The target, a CbrC family protein from an unclassified Streptomyces: MSTNLPYFRYHPDPVASESIRESAETCACCNLNTGWIYTATFFTAQDVSGRFCPWCIADGSAAERFEGEFTDAYGLDSVSEETLVQVTRRTPGFHAWQDPHWLVHCNDAAAFIGEVGYTELAAHPEALDQLRLDLRMSGWHDASQLDTFLTHLGQGASAMLFRCTVCGTHLAYADAS

The starting design, a 64-residue minibinder: VRRERADPYYTPLPERYRLRLERYREQLRDIDAFDPESFPSEELYRGFIRVLIARLERRLEYYR

A model of the two together, with the target as the first chain:
């Protein structure tokens, strides 16, 4: 079972990100004990008593049956409708303090890699530079404070790291409670 | 899990964002809302809270 998990283009290692884990919990969608359960967020107006296995995410049945989405569609305006459906309805979300926010690059959704600190982020200087610019555009103008904030990622706030599915560049945004 | 029984959510996303925005605006006004265990200084904490406010404001515009 574990060696045959569904592949998720936009979240290739959901075990490492802890978005899915081994569990004896029955899937609320298919009513089977598949050995795996999704542990992050699902946005719906319905009252759902339980969680979904990765297979019911991958085939879209959980999102269809319970009329919900695994991530916010905000920011996905530039991708095709098919990609939007794949990301929001057939891809496991990830654990985030402010709910998941999916990044885009090259007119495709990026692939979520993980929650990282400064050391790993700095190995991707394009992502670090893009994050710095994003924070400045969000109103953080003091460069010294911003540099200190970035070097302390992983000690309070963290970076949500993505990789472009088209060109392979890295992107990130900062998250905290 | 970041929140107890946080999956699934019953509150629609725009309302969740409005409630969170109100909380962060209150925290920014509260001189005692700093958590030194999470951030190395009050000015960094407040700097990032302003970023979260801006992020929430943009998301609320999308859902108007």
């Amino acid at each position: 079972m574990s060696t045959n998990l569904p592949y998720f283009r936009y979240h290739p290692d959901p075990v490492a990100s802890e978005s899915i884990r081994e569990s004896a919990e029955t899937c609320a969608c298919c009513n089977l004990n598949t050995g795996w359960i999704y542990t992050a967020t699902f946005f719906t107006a319905q009252d759902v008593s339980g969680r979904f296995c990765p297979w019911c995410i991958a085939d879209g049945s959980a999102a269809e049956r319970f009329e919900g989405e695994f991530t916010d569609a905000y920011g996905l305006d530039s991708v095709s409708e098919e990609t939007l459906v794949q990301v929001t309805r057939r891809t496991p979300g990830f654990h985030a303090w402010q709910d998941p926010h999916w990044l885009v690059h090259c007119n495709d959704a990026a692939a979520f890699i993980g929650e990282v600190g400064y050391t790993e982020l700095a190995a991707h200087p394009e992502a670090l530079d893009q994050l710095r610019l994003d924070l400045r555009m969000s109103g953080w103008h003091d460069a010294s404070q911003l540099d200190t904030f970035l070097t302390h990622l992983g000690q309070g706030a963290s970076a949500m790291l993505f990789r472009c599915t088209v060109c392979g560049t890295h992107l990130a945004y900062a998250d905290a409670s | 899990v970041r929140r107890e029984r946080a999956d699934p959510y019953y509150t629609p996303l725009p309302e969740r964002y409005r409630l969170r925005l109100e909380r962060y605006r209150e925290q920014l006004r509260d001189i005692d809302a700093f958590d030194p265990e999470s951030f190395p200084s009050e000015e960094l904490y407040r700097g990032f809270i302003r970023v979260l406010i801006a992020r929430l404001e943009r998301r609320l515009e999308y859902y108007r």

The site had a polar side, where the binder's two helices met target D72, Q98 and D99, and a hydrophobic side, where its second helix lay against target W140 and F149. All structures here, and every gain, loss or tie, were computed rather than measured. Below, residues belong to the binder unless assigned to the target.

The first step combined L52->H, Y62->F and Y63->N in the second helix. L52 had grazed target Q98 and A176, Y62 had rested on target Y74, and Y63 had hydrogen-bonded to target D72. Predicted engagement faded sharply, and the start remained the working design. No reliable pose emerged; asparagine may have been too short to replace the tyrosine's bond.

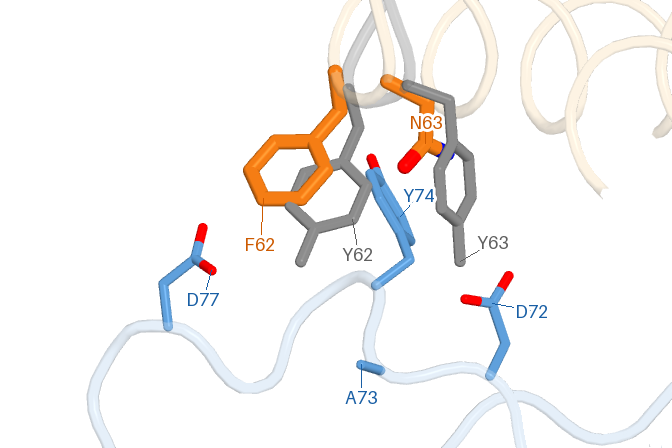
Y62->F and Y63->N laid onto the earlier pose near target D72 and Y74, with old side chains gray, new ones orange and target residues blue. Dashes in these pictures mark polar contacts in a single prediction; the text goes by what most predictions agree on, which may be fewer bonds.

Next came L13->D and R20->V in the first helix. L13 had touched target F43 and D72, while R20 had bonded to target Q98 and D99. The pair left the predicted interaction about the same and was not kept. Neither new residue held a contact, but a salt bridge gained between R59 and target D72 may have compensated.

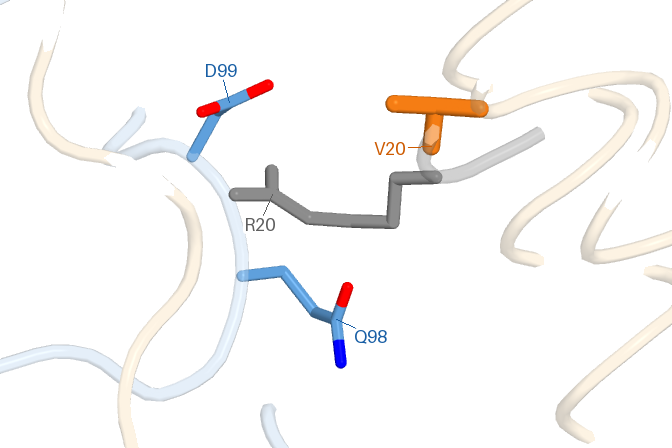
R20->V beside target Q98 and D99.

F39->K and R59->T replaced a loop residue lying on target F149 and a second-helix residue contacting target Y74 and H101. The variant was predicted to be far less able to bind and was dropped. It had no dependable pose; plausibly lysine suited the aromatic patch poorly, or threonine lacked reach.

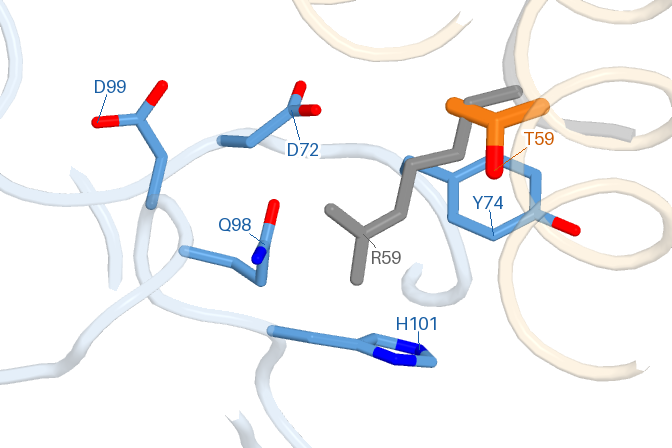
R59->T near target D72, Y74 and H101.

D7->A, Y10->I and Y62->R altered residues that had, respectively, grazed target T41, leaned on target D47 and rested on target Y74. Modelling suggested that they hindered recognition, and they were discarded. R62 gained a salt bridge to target D77, but I10 made only glancing contacts and Y63 lost its packing on target D72, perhaps the greater cost.

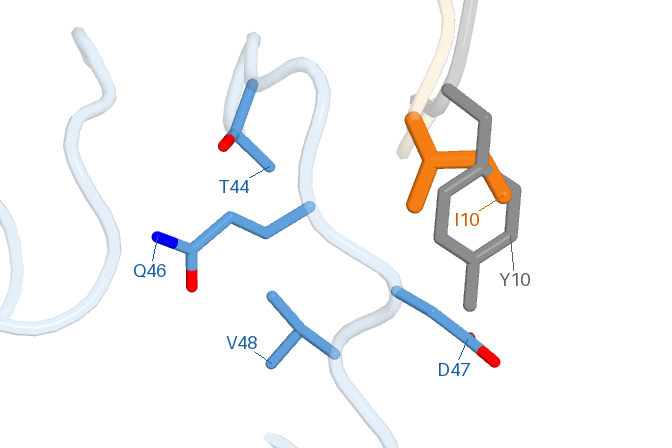
Y10->I near target T44, Q46 and D47.

T11->S, Y17->F and S38->R followed. In the first helix, T11 had lacked a steady partner and Y17 had hydrogen-bonded to target D72; in the loop, S38 had skimmed target Q155 to A157. The computed verdict was improvement, and this became the working design. In a shifted pose, S11 brushed target E69, F17 lay on target D99, and R38 hydrogen-bonded to target G156 and S177. The longer arginine may have secured the loop, though its share was not isolated.

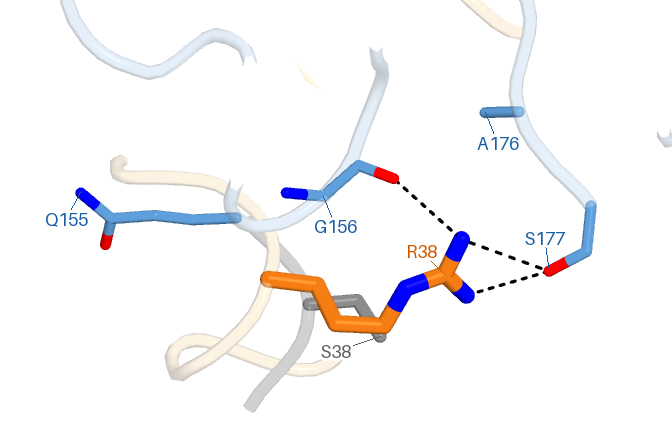
S38->R beside target G156 and S177.

Y9->R and L13->M changed first-helix residues that had touched target E67 and target F43 and D72, respectively. Placed in the working design, they left predicted binding about where it was and were not adopted. R9 had no stable contact, while M13, similarly hydrophobic to leucine, kept both partners.

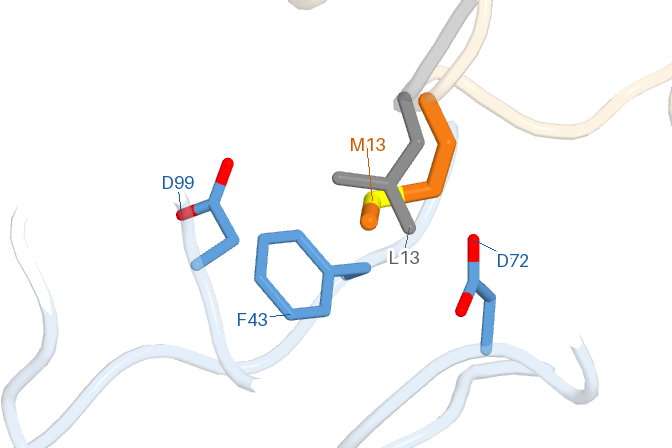
L13->M beside target F43 and D72.

R16->L and L44->R replaced a first-helix salt bridge to target D99 and a second-helix leucine nestled among target W140, Q145, T148 and F149. Modelled engagement fell steeply, and both were rejected. No pose could be trusted, but losing an ion pair and pushing charge against aromatic rings were both plausible penalties.

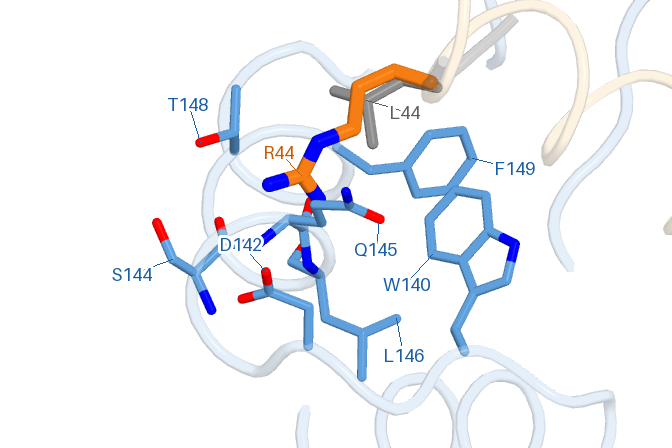
L44->R laid onto the earlier pose near target W140 and F149.

F48->P, L52->M and R59->H all fell in the second helix. F48 had spanned target W140, F149, A157 and A174 to A176; L52 had grazed target Q98 and A176; R59 had bonded to target D72 and P100. Together they greatly weakened the predicted interaction and were dropped. The pose was uncertain, although proline would both remove a broad aromatic surface and tend to break the helix.

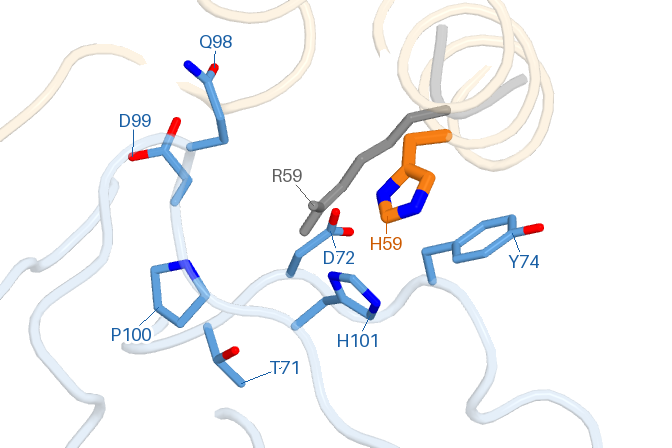
R59->H near target D72, Y74 and P100.

Y9->N and F39->M exchanged two aromatic rings, the first on target E67, the second on target F149, G156 and A157. The variant was expected to bind about as well and was not retained. N9 lost contact and R38 released target G156, but M39 still met target F149, suggesting that a flexible hydrophobic chain could serve there.

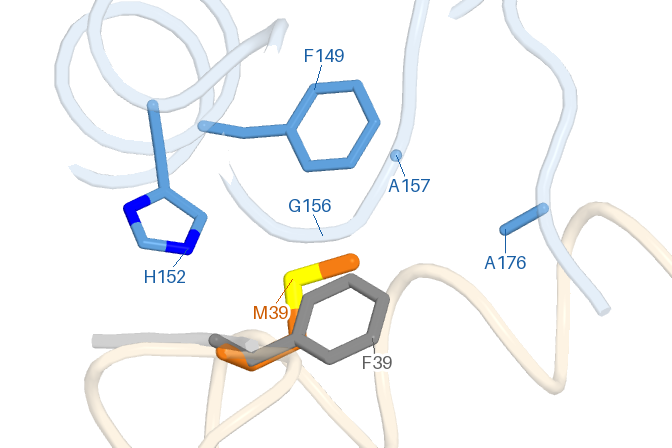
F39->M beside target F149, G156 and A157.

R38->D and R58->E reversed two charges. R38 had bonded to target G156 and S177, whereas R58, in the second helix, had only brushed target Y74. The model suggested poorer recognition, so both arginines stayed. The pose shifted, E58 remained marginal, and D38 merely skimmed target Q155 and G156, perhaps being too short to hold the loop in place.

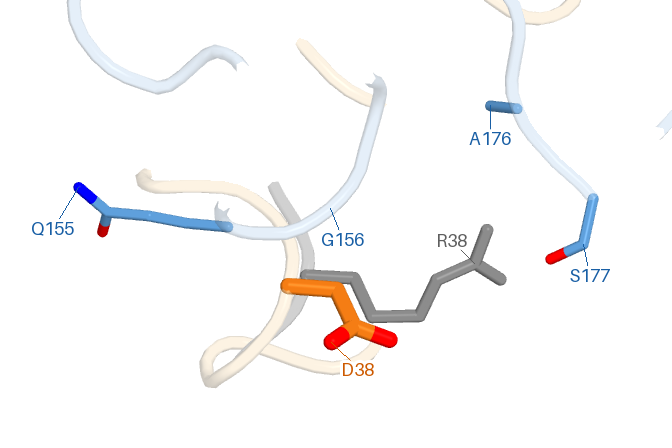
R38->D near target Q155, G156 and S177.

Y10->R and I31->G involved a first-helix residue grazing target A45 and a loop residue with no steady partner. The predicted verdict was improvement, and both entered the working design. Neither gained a contact. Elsewhere R20 bonded to the backbone of target Q98 and V51 met target W140, while R38 lost its bonds to target G156. These exchanges did not clearly explain the gain.

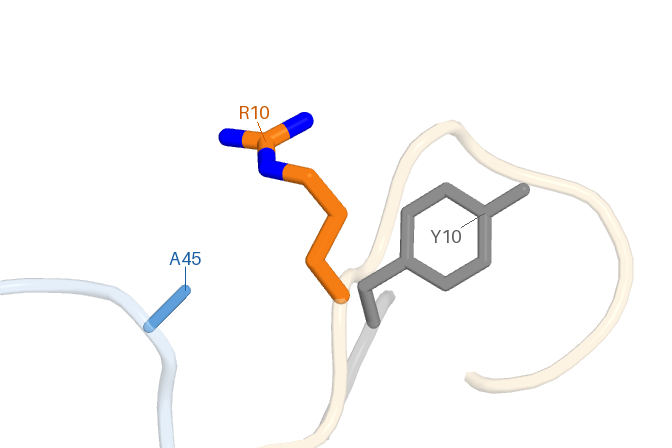
Y10->R beside target A45.

P14->V and D30->N in the first helix, with F34->Y in the loop, changed residues lacking stable target contacts. They left computed binding essentially unmoved and were set aside. The replacements likewise stayed off the target.

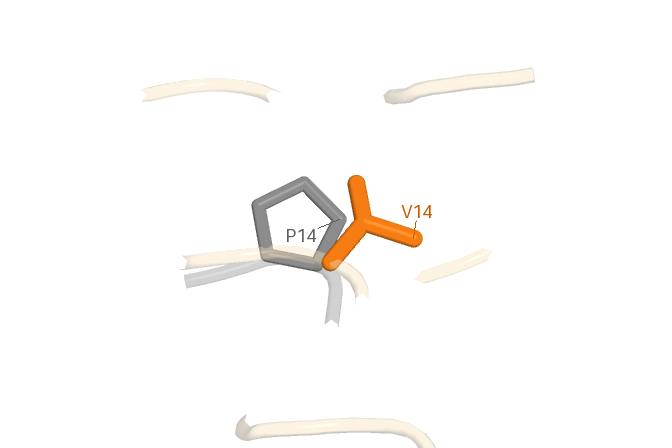
P14->V, with no target residue close enough to draw.

Y24->N and L44->Y came next. Y24, in the first helix, had hydrogen-bonded to target Q98 and lain against it and target S177; L44 had sat among target W140, Q145 and T148. Predicted engagement faded greatly, and neither was kept. N24 retained the bond without the packing, while Y44 kept leucine's partners. Lost ring contact at 24 or crowding at 44 could have been responsible.

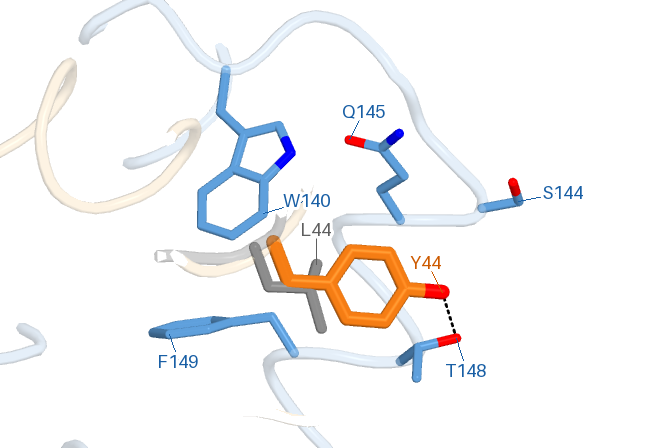
L44->Y among target W140, Q145 and T148.

L13->I, L52->G and R55->Q altered contacts with target F43 and D72, target Q98, and the backbone of target A174, respectively. The variant was predicted to be much less able to bind and was discarded. In a shifted pose, I13 kept its partners, G52 had none, and Q55 bonded to target S138 instead. Glycine may have loosened the second helix, or glutamine failed to replace its anchor.

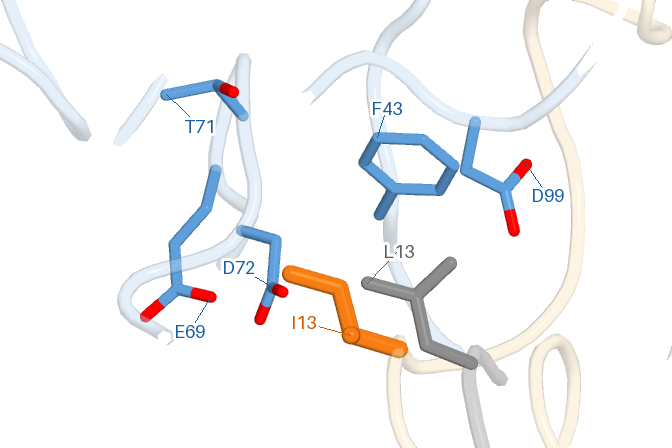
L13->I beside target F43 and D72.

E37->L, F39->T and E43->T lay in the loop and early second helix. The glutamates had grazed target Q155 and Q145, and F39 had rested on target F149. Modelling indicated hindered recognition, and the working design stood. L37 stayed peripheral and T43 settled on target Q145, but T39 lost contact, probably being too small to reach the ring.

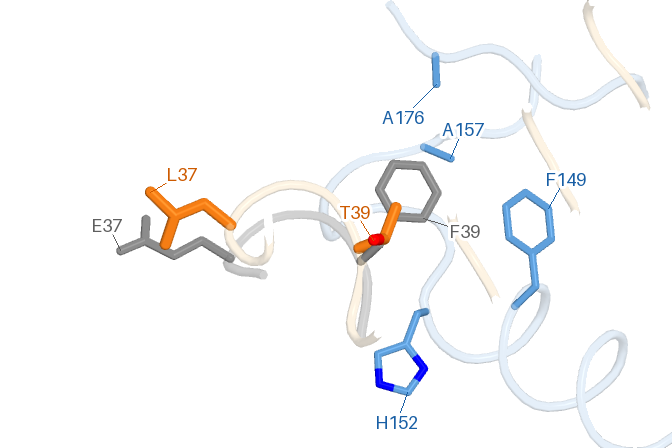
F39->T and E37->L, with target F149 and H152.

D7->P, P14->V and A33->G changed two loop positions and one in the first helix, none with a steady partner. The computed verdict was improvement, and all were carried forward. The new residues made no stable contacts, but V1 formed backbone hydrogen bonds with target D77 and V79, and R3 bonded to target T88. Proline may have oriented the amino-terminal tail, though it was never tested alone.

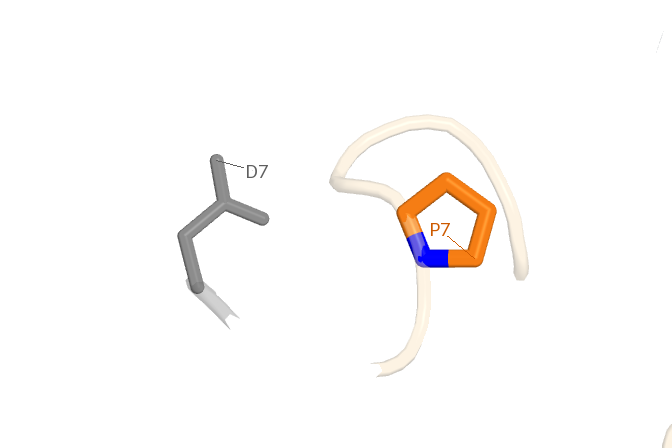
D7->P, with the old binder laid onto the new pose and no target residue close enough to draw.

L13->F, R16->E and R55->K revisited the packing on target F43 and D72, the salt bridge to target D99 and the bond to target A174. They shifted predicted binding very unfavorably and were rejected. F13 kept its partners, E16 had none, K55 turned to target D134, and the tail's new bonds vanished. Repulsion between E16 and target D99, or loss of arginine's backbone bond at 55, may have contributed.

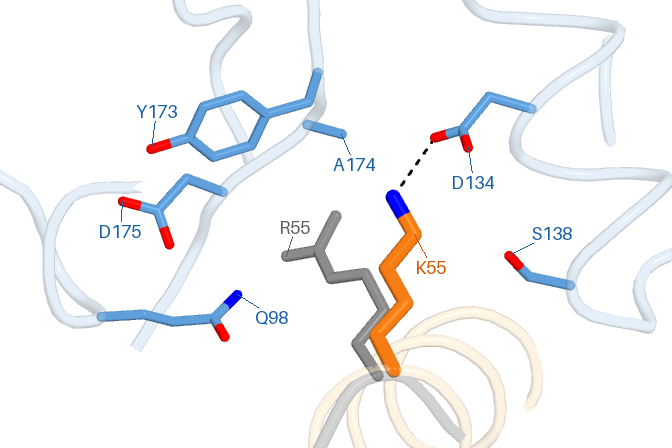
R55->K near target D134 and A174.

P40->M, R55->M and R59->Y replaced a loop contact with target H152, the bond to target A174 and the salt bridge to target D72. They greatly weakened the modelled interaction and were not kept. M40 still met target H152, M55 only brushed target Y74, and Y59 offered target D72 a neutral hydrogen bond. Neither arginine's replacement could supply its charge or multiple hydrogen-bond donors, a likely cost.

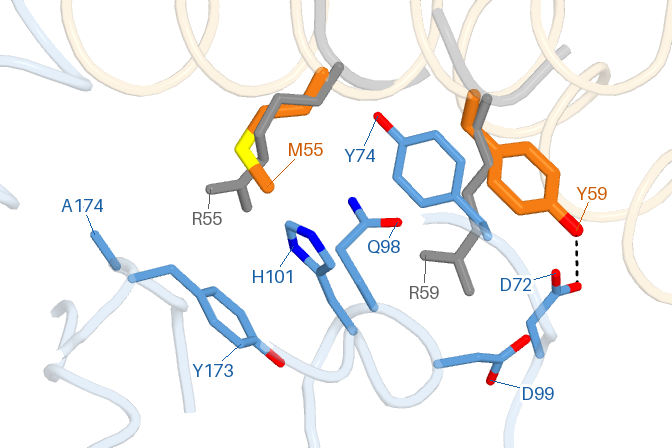
R59->Y and R55->M near target D72, Y74 and A174.

The best design, predicted to bind far better than the start and with a confidently modelled interface, carried D7->P, Y10->R, T11->S, P14->V, Y17->F, I31->G, A33->G and S38->R: VRRERAPPYRSPLVERFRLRLERYREQLRDGDGFDPERFPSEELYRGFIRVLIARLERRLEYYR

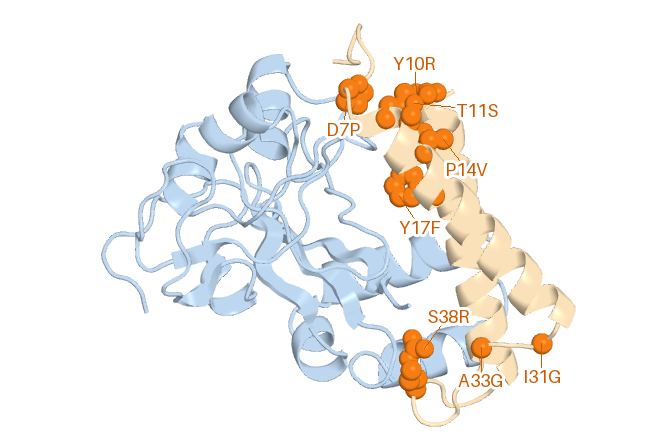
The final complex, with the target pale blue, the binder pale orange and side chains differing from the start as orange spheres.

Because changes came in groups, the preferences of single positions remain inferences. Against target W140 and F149, the predictions favor a hydrophobic cluster of L44, F48 and phenylalanine or methionine at 39. Around it they favor long hydrogen-bond donors: R38 toward target S177, R55 toward the backbone of target A174, R59 and Y63 toward target D72, and R16 toward target D99. They also favor Y24 and L52 against target Q98, and a tail able to pair with the backbone of target D77 and V79. Positions 9, 13 and 20 appeared more tolerant when varied in steps that tied. The predictions disfavor charge or extra bulk at 44, small polar or charged residues at 39, helix breakers in the second helix, and giving up the arginines at 16, 38, 55 and 59.